The target is the DNA repair protein RadC from Acetobacter; the sequence shown may be one domain of it. Every structure and every effect described here is computed by a model that predicts the complex and judges its interface, and nothing has been confirmed by experiment.

Target: MEQGPPKERSEVRGKAVPPSGAGRPVFASTGPRGHRQRMRRRVLDNGTSGLADYEVLEMLLFAGVPRRDTKPLAKALINQFGSLSAVLGASADQLRAAGANAASARLFGVVATIARNSTQGAEPERTALENWDSIVRYCTARHGDVVGSHLRVLFLNSQNHLLADDALSEPEVGASLEQSVTEIIRRALVHQACAVVTVRLGCGGKGVDAMMAHDKAFATGVAEAAPLLALDAYGHLVIGQGGWRSFTHDGAGG

The binding site is mostly helical. Its greasy surface includes the target's Val56, Leu60, Leu84, Leu88, Leu107, Val110 and Ile114, with Arg40 and Arg106 adding positive charge and Asn117 a polar spot. The binder is a 66-residue miniprotein.

Starting binder: SAAEELLEYLEENPNAVLSRRNPDGSHYSILSVIAGFIILVERLEDPDYSVEDLETDPDLVFDDLN

Modelled complex:
């Protein structure tokens, strides 16, 4: 029988509330093996969303470090190299000097090679981006290890399939803002796009709401220019640590 | 072992794609690739798990781009 208390804050797992059934299985896998299985299930269900860099490394190390707690090594690697991307880009010698075994260093090399190939535009299926949640998941999956803050523009067809995902230079105030908006519109014509979404990845030490306020003039400029060329501007998305927010510039009835 | 054979195959095929199959259809990012490898390690605990099984796994994207 699955035991899911109705309250999410199950801090009461050690509470004196007696189990509902004598003899039912108690959590027999509460040690490092049980931890590994729970973490793997989380990744199967949700990917790496919401995990810290060291937690991602902890799980990746499961393949090379059997029957041991990998959390201390994962934290040491992040501390030494600074980020998940830096750890994966380190040489086998650097990784071994930092405490990784040969199996882990080999695996990281393979992961880095496949990730580099995957981010260079191989697209075996068209990506459908039909709602904000799918756009957030796409951006998190495609660009999730972003240092600092930067902008992207997504160009979509009439079925909300992704045509292009382009980096944008930071818009400046005044004429540079207008140039950035014009460039987006020009690229939309080149891609034969029906819709665009602009995305701020990372907040650079600001909160999500503050970064949205920072981007609002830019987002409004895109939204006002797009209809002149029959282009739908779906809105602007800010994705930060622990959250995201969208802004839509709804025109009056059409 | 099956794990060693698959890692060797991937080392020899650097254009291959391996990632988690995300519900939204996206599957090309460093995080999706890492998630794919985490899932694959669990699959390889079965010594009979093969490249054919990998090619048809509903939770994974695998494509030999050659």
């Amino acid at each position: 029988m699955e035991q899911g208390p109705p309250k999410e804050r199950s801090e009461v797992r050690g509470k004196a509330v007696p189990p509902s059934g004598a003899g039912r299985p108690v959590f027999a896998s509460t040690g490092p093996r049980g931890h590994r299985q729970r973490m793997r299930r989380r990744v199967l269900d949700n990917g790496t969303s919401g995990l810290a860099d060291y937690e991602v490394l902890e799980m990746l190390l499961f393949a090379g470090v059997p029957r041991r707690d990998t959390k201390p090594l994962a934290k040491a690697l992040i501390n030494q190299f600074g980020s998940l991307s830096a750890v994966l880009g380190a040489s086998a010698d650097q990784l071994r000097a930092a405490g990784a075994n040969a199996a882990s260093a080999r695996l990281f090399g393979v992961v880095a090679t496949i990730a580099r190939n995957s981010t260079q535009g191989a697209e075996p299926e068209r990506t459908a981006l039909e709602n904000w949640d799918s756009i957030v998941r796409y951006c998190t999956a495609r660009h999730g290890d972003v240092v600092g803050s930067h902008l992207r523009v997504l160009f979509l067809n009439s079925q909300n399939h992704l045509l292009a995902d382009d980096a944008l230079s930071e818009p400046e105030v005044g004429a540079s803002l207008e140039q950035s908006v014009t460039e987006i519109i020009r690229r939309a014509l080149v891609h034969q796009a029906c819709a665009v979404v602009t995305v701020r990845l990372g907040c650079g030490g600001k909160g999500v709401d503050a970064m949205m306020a920072h981007d609002k003039a830019f987002a409004t400029g895109v939204a006002e220019a797009a209809p002149l060329l029959a282009l739908d501007a779906y809105g602007h998305l800010v994705i930060g640590q622990g959250g995201w927010r969208s802004f839509t510039h709804d025109g009056a009835g059409g | 072992s099956a794990a060693e054979e698959l890692l060797e195959y991937l080392e020899e095929n650097p254009n291959a794609v391996l990632s988690r199959r995300n519900p939204d259809g996206s599957h090309y990012s460093i995080l999706s690739v890492i998630a794919g490898f985490i899932i694959l390690v669990e699959r390889l605990e079965d010594p009979d798990y093969s490249v054919e099984d990998l090619e048809t796994d509903p939770d994974l994207v695998f494509d030999d781009l050659n």

In the starting model, binder helix 2 supplies much of the contact, with Ile30, Val33, Ile34, Phe37 and Ile38 facing target hydrophobics. Helix 1 adds Leu7, Leu10 and Glu11, and Arg20 on strand 1 hydrogen-bonds to the target backbone around Leu44.

The first mutant combines Glu11→Asp, Leu18→Met and Leu65→Met. Glu11 forms a salt bridge with target Arg106 and lies against Val110; Leu18 only grazes Ile114, and Leu65 has no steady contact. Predicted affinity decreases sharply, so the start remains the running best. The model no longer settles on a binding mode, leaving no new contacts to read. Asp's shorter side chain may serve Arg106 less well, but the three effects cannot be separated.

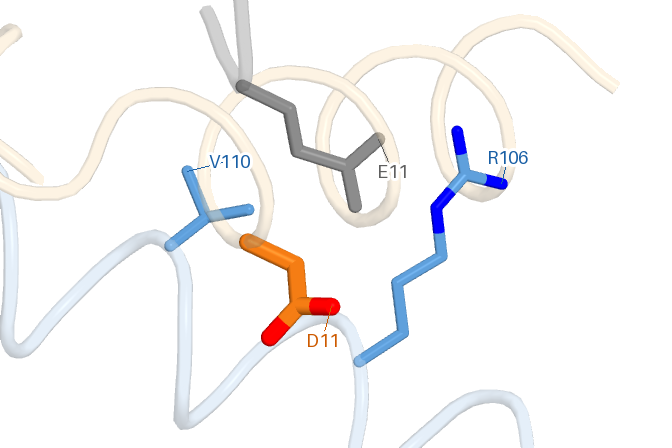
Glu11→Asp near target Arg106 and Val110, with the old side chain gray, the new one orange and the target's residues blue. Here and below, any dashes link polar atoms that lie close in one sampled model; the text counts only contacts that most of the models share.

Ile38→His changes a helix 2 residue that sits against the target's Val43, Met59 and Leu60. The mutant is predicted to bind more weakly, and the substitution is dropped. No reliable placement emerges for His38. A plausible reason is polarity: histidine is a poorer match than isoleucine for such a greasy patch.

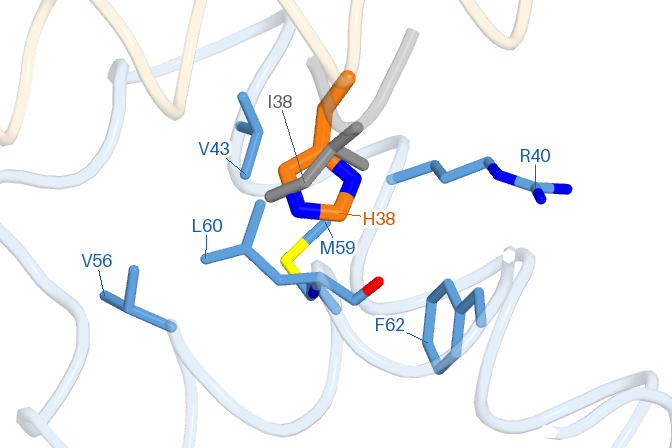
Ile38→His beside target Val43, Met59 and Leu60.

Ala3→Pro, Leu7→Ile and Ile30→Leu come together. Ala3 has no steady contact, Leu7 meets the target's Leu107 and Val110, and Ile30 covers Leu88 and Ala115. Predicted affinity increases, and all three substitutions carry forward in a new running best. The binder shifts: Pro3 lightly touches Ala63, Ile7 now meets Arg106 and Leu107, and Leu30 rests on Ser85 and Leu88. The gain belongs to the group, since no single substitution is tested alone.

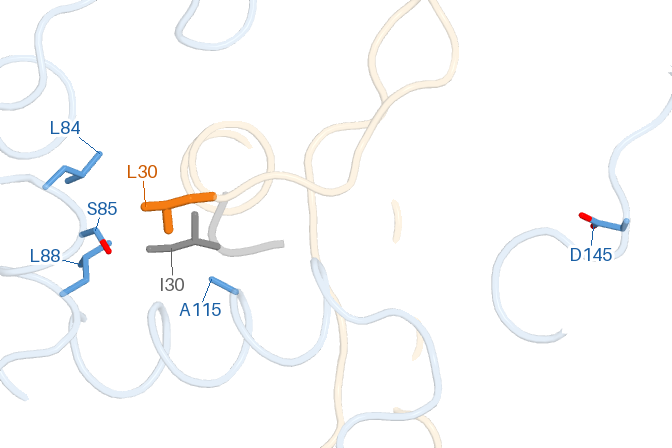
Ile30→Leu near target Ser85, Leu88 and Ala115.

In the following mutant, Ser29→Ala, Leu30→Val and Val33→Arg change the start of helix 2 and the loop before it. Ser29 brushes the target's Thr119, Leu30 contacts Ser85 and Leu88, and Val33 fits against Ile114 and Ala115. The mutant is predicted to bind far more weakly, so the running best stands. Its interface is not confidently resolved. Placing a charged arginine where valine met nonpolar residues is a likely problem, though the other changes may contribute.

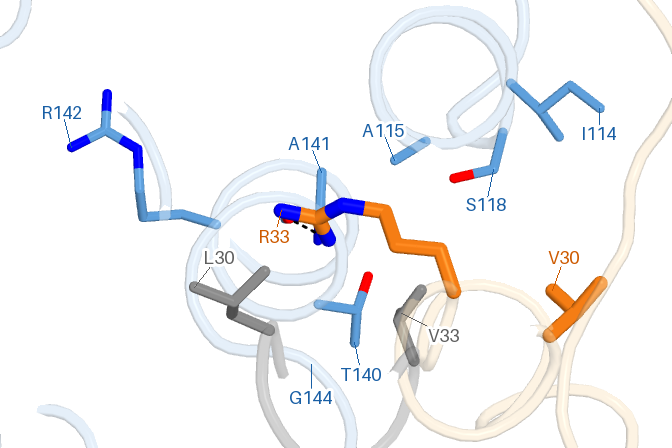
Val33→Arg and Leu30→Val near target Ile114, Ala115 and Arg142.

Ala16→Leu, Leu30→Val and Glu45→Ala touch separate regions. The backbone of Ala16 hydrogen-bonds to target Asn117, Leu30 contacts Ser85 and Leu88, and Glu45 forms a salt bridge with Arg40. Binding is predicted to weaken, and none of the three is kept. In a shifted pose, Leu16 grazes Ile114, Val30 has only a light touch on Ala115, and Ala45 reaches nothing steadily. Losing the charge pairing at position 45 probably matters, but its share is unknown.

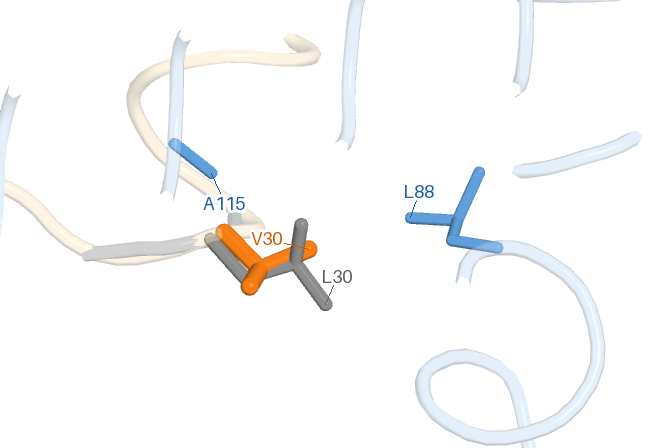
Leu30→Val near target Leu88 and Ala115.

Tyr28→Phe, Phe37→His and Pro47→Leu form the next set. Tyr28 lightly touches target Ser118 and Thr119, Phe37 is surrounded by Leu107, Val110, Val111 and Ile114, and Pro47 has no steady contact. The result is a large drop in predicted affinity, and the running best is unchanged. The model finds no dependable pose. Histidine is more polar than phenylalanine and may suit that hydrophobic setting poorly, although the mutant cannot assign blame.

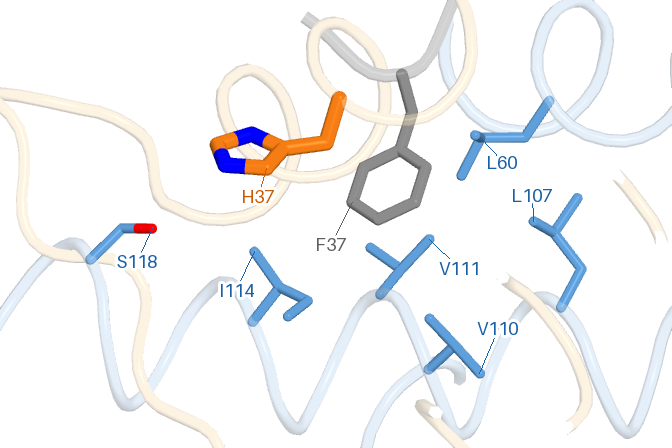
Phe37→His among target Leu107, Val110, Val111 and Ile114.

Ile7→Phe is a single substitution on helix 1, where Ile7 lies against the target's Arg106 and Leu107. It is predicted to bind much more weakly, so Ile7 stays. Phe7 has no trustworthy placement. Both side chains are hydrophobic, which points to size: the bulkier aromatic ring may not be accommodated here.

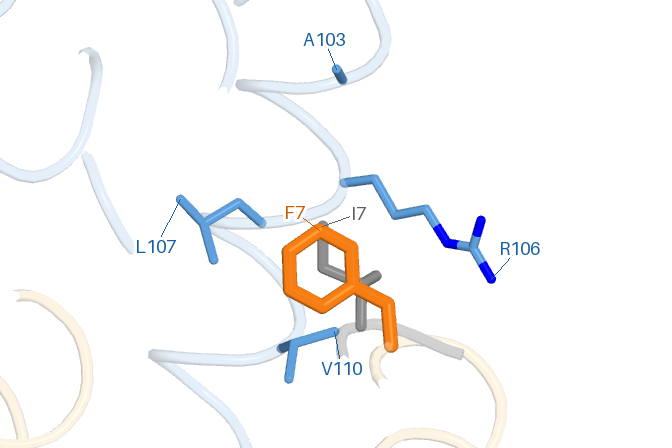
Ile7→Phe near target Arg106, Leu107 and Val110.

Ser19→Val replaces a strand 1 residue that makes no steady contact with the target. The mutant is predicted to bind more tightly and becomes the running best. Val19 does not touch the target either. The pose moves, and Leu30 gives up Ser85 while Ile34 gives up Leu60, so the listed contacts do not explain the improvement.

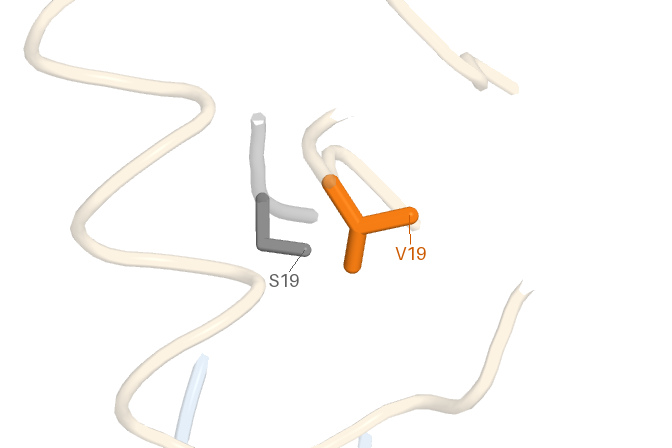
Ser19→Val on binder strand 1, with no target residue close enough to be drawn.

Leu31→Met, Glu42→Asp and Asp57→Tyr are made together. Leu31 grazes target Thr48, Glu42 lies along Arg40, and Asp57 has no steady contact. Predicted affinity falls steeply, and all three are discarded. With no confident interface, the contacts offer no explanation; Asp42 keeps the negative charge on a shorter side chain, but its own effect is not isolated.

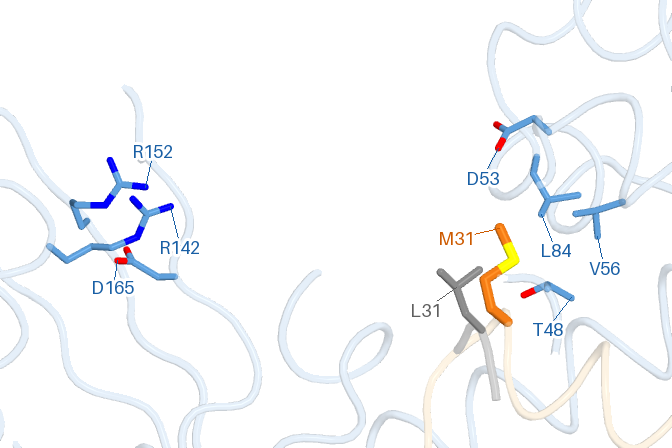
Leu31→Met near target Thr48, Val56 and Leu84.

Val33→Asp, Ile34→Val and Asp53→Trp come next. In the running best, Val33 meets target Ala115, Ile34 fits against Leu84 and Leu88, and Asp53 touches nothing steadily. This mutant is predicted to bind far more weakly and is set aside. Its pose is unresolved. A negative charge at position 33 plausibly clashes in character with the nonpolar surface there, while the trimmed residue 34 and the large Trp53 remain possible contributors.

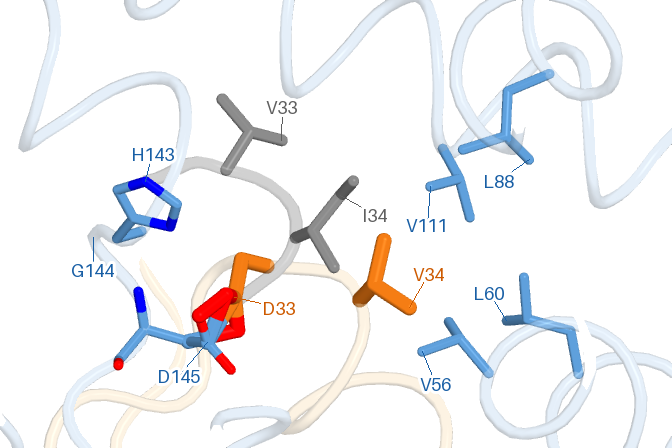
Ile34→Val and Val33→Asp near target Val56, Leu60 and Leu88.

Leu31→Lys, Glu45→Ala and Pro58→Tyr are combined. Leu31 has its slight contact with target Thr48, Glu45 pairs with Arg40, and Pro58 makes no steady contact. Again the predicted loss is large, and the running best holds. The model commits to no interface. Removal of the negative charge opposite Arg40 is one likely cost, but the group does not show how much each change matters.

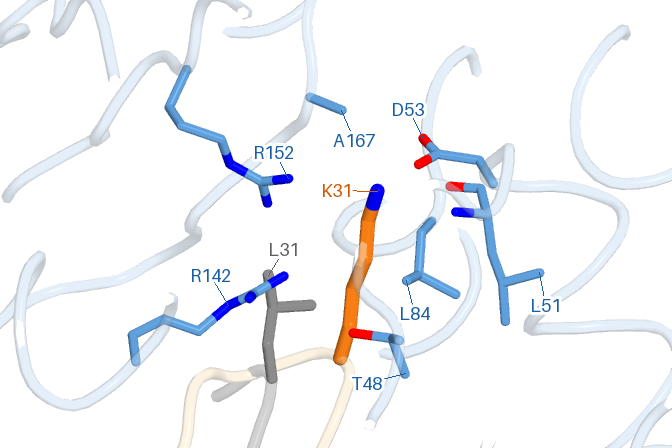
Leu31→Lys near target Thr48, Leu84 and Arg142.

Glu8→Ile, Arg20→Lys and Arg43→Glu alter charged residues. Glu8 barely reaches target Arg106. The side chain of Arg20 hydrogen-bonds to the backbone of Val43, Leu44 and Asp45 and covers Asn46 and Gly47. Arg43 has no steady contact. Predicted affinity decreases greatly, and the substitutions are not retained. No firm pose appears. Lysine keeps Arg20's positive charge but has fewer hydrogen-bonding groups, which may cost contacts with the target backbone.

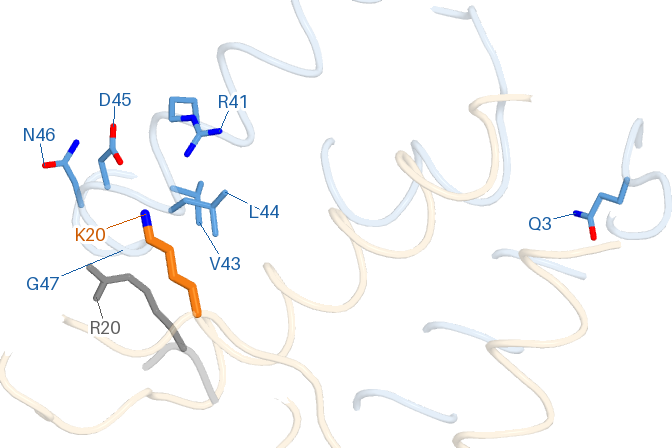
Arg20→Lys near target Val43, Leu44, Asp45, Asn46 and Gly47.

Ser32→Asp, Leu40→Ala and Glu42→Ala all fall on helix 2. Ser32 and Leu40 have no steady target contact, while Glu42 lies against Arg40. The mutant is predicted to bind much more tightly, so all three carry forward in a new running best. Ala42 now rests on target Leu44; Asp32 and Ala40 still touch nothing steadily. As the pose shifts, Pro3 reaches Gly64, Glu4 forms a salt bridge with Arg106, and the backbone of Ala16 hydrogen-bonds to Asn117. In exchange, Asn15 loses its hydrogen bond to Asn117, and Arg20 loses those to the backbone of Val43 and Leu44. The rearrangement may explain the gain, but no substitution can claim it alone.

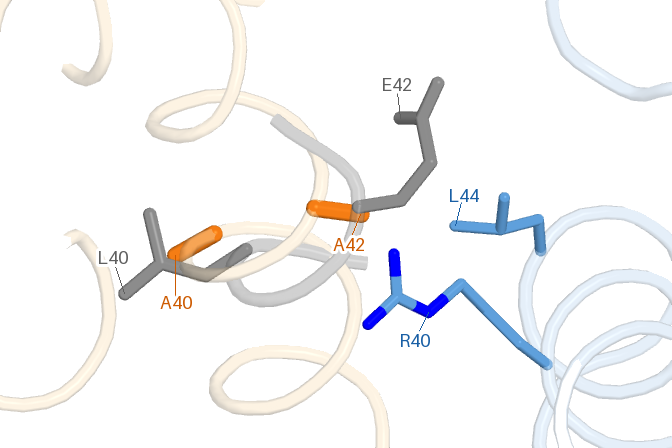
Glu42→Ala and Leu40→Ala near target Arg40 and Leu44.

Glu11→Leu, Leu30→Ala and Val33→Ala are tested together. Glu11 has its salt bridge with target Arg106 and its contact with Val110. Leu30 now spans Leu84, Ser85, Leu88, Asp145 and Val147, and Val33 covers Ile114 and Ala115. Predicted affinity drops by a large margin, and the running best remains. Leu11 keeps Val110 but loses the charge pairing, Ala30 only skims Ala115, and Ala33 retains its partners. Small new contacts from Pro3, Ile34 and Leu65 do not offset the damage. The missing salt bridge and the shortened residue 30 are both likely causes.

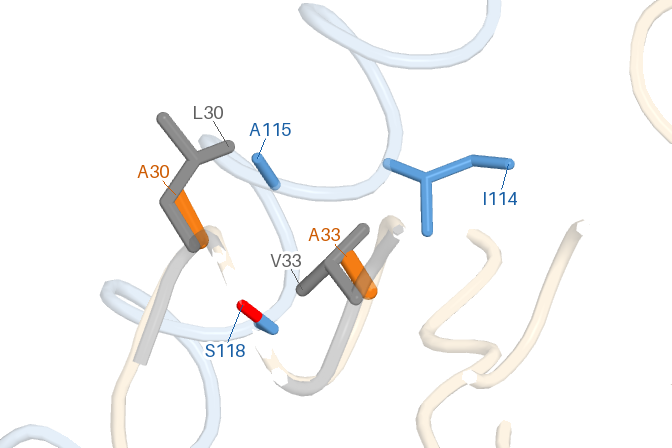
Leu30→Ala and Val33→Ala near target Ile114, Ala115 and Ser118.

Glu11→Asp returns, this time alone, at the position that pairs with target Arg106 and lies against Val110. The mutant is predicted to bind more weakly, and Glu11 is kept. Asp11 preserves the salt bridge but loses the packing around it. Pro3 gains Ala63 and Ile7 gains Leu107, while Glu4 loses its own salt bridge with Arg106. The shorter acid probably fills this spot less well.

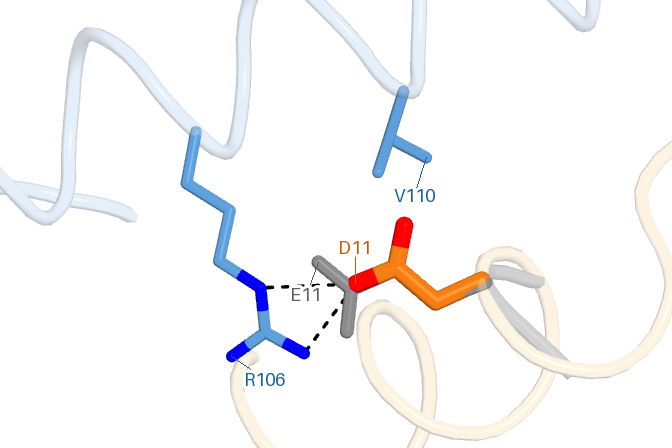
Glu11→Asp near target Arg106 and Val110.

Glu45→Lys reverses the charge of the helix 2 residue that pairs with target Arg40. Predicted affinity decreases sharply, and the substitution is rejected. The pose shifts, and Lys45 finds no steady partner. Two positive side chains would repel each other, a likely reason for the loss.

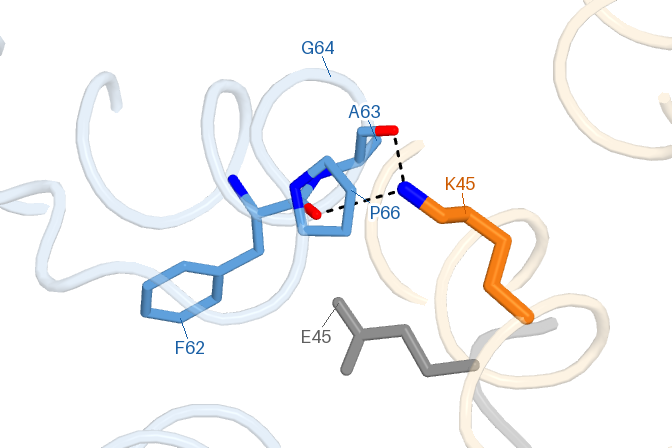
Glu45→Lys near target Phe62, Ala63, Gly64 and Pro66.

The overall best is therefore the mutant carrying Ala3→Pro, Leu7→Ile, Ser19→Val, Ile30→Leu, Ser32→Asp, Leu40→Ala and Glu42→Ala. It is predicted to bind far more tightly than the start, with a confident modelled interface.

Final binder: SAPEELIEYLEENPNAVLVRRNPDGSHYSLLDVIAGFIIAVARLEDPDYSVEDLETDPDLVFDDLN

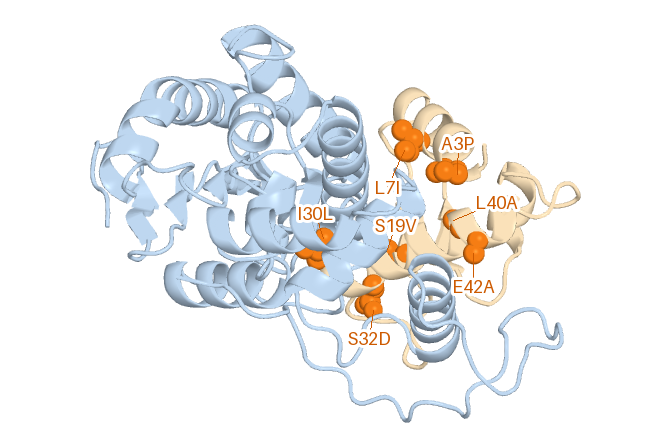
The whole final complex, with the target pale blue, the binder pale orange and the side chains that differ from the start shown as orange spheres.

What this target wants, according to the predictions, is a hydrophobic helix framed by well-placed acids. On binder helix 2, position 30 favors leucine, which reaches target Leu84 and Leu88; valine and alanine there appear only in weaker combinations. Position 38 favors isoleucine over polar histidine, and position 37 probably favors phenylalanine. Position 33 sits on Ile114 and Ala115, where valine is the safe choice: arginine, aspartate and alanine all occur in losing groups, though none is tested alone.

The target's arginines call for negative charge. Glutamate at position 11 serves Arg106 better than aspartate, because the salt bridge alone is not enough. Glutamate at position 45 suits Arg40, and lysine there is to be avoided. Yet an acid near Arg40 is not always needed, since alanine at position 42 belongs to a strongly improved group.

On helix 1, position 7 favors isoleucine over bulky phenylalanine. Arginine at position 20 is worth keeping near Asn46 and Gly47, though the evidence against lysine comes from a mixed mutant. Finally, valine at position 19 helps without touching the target, a reminder that contacts alone do not account for every predicted gain.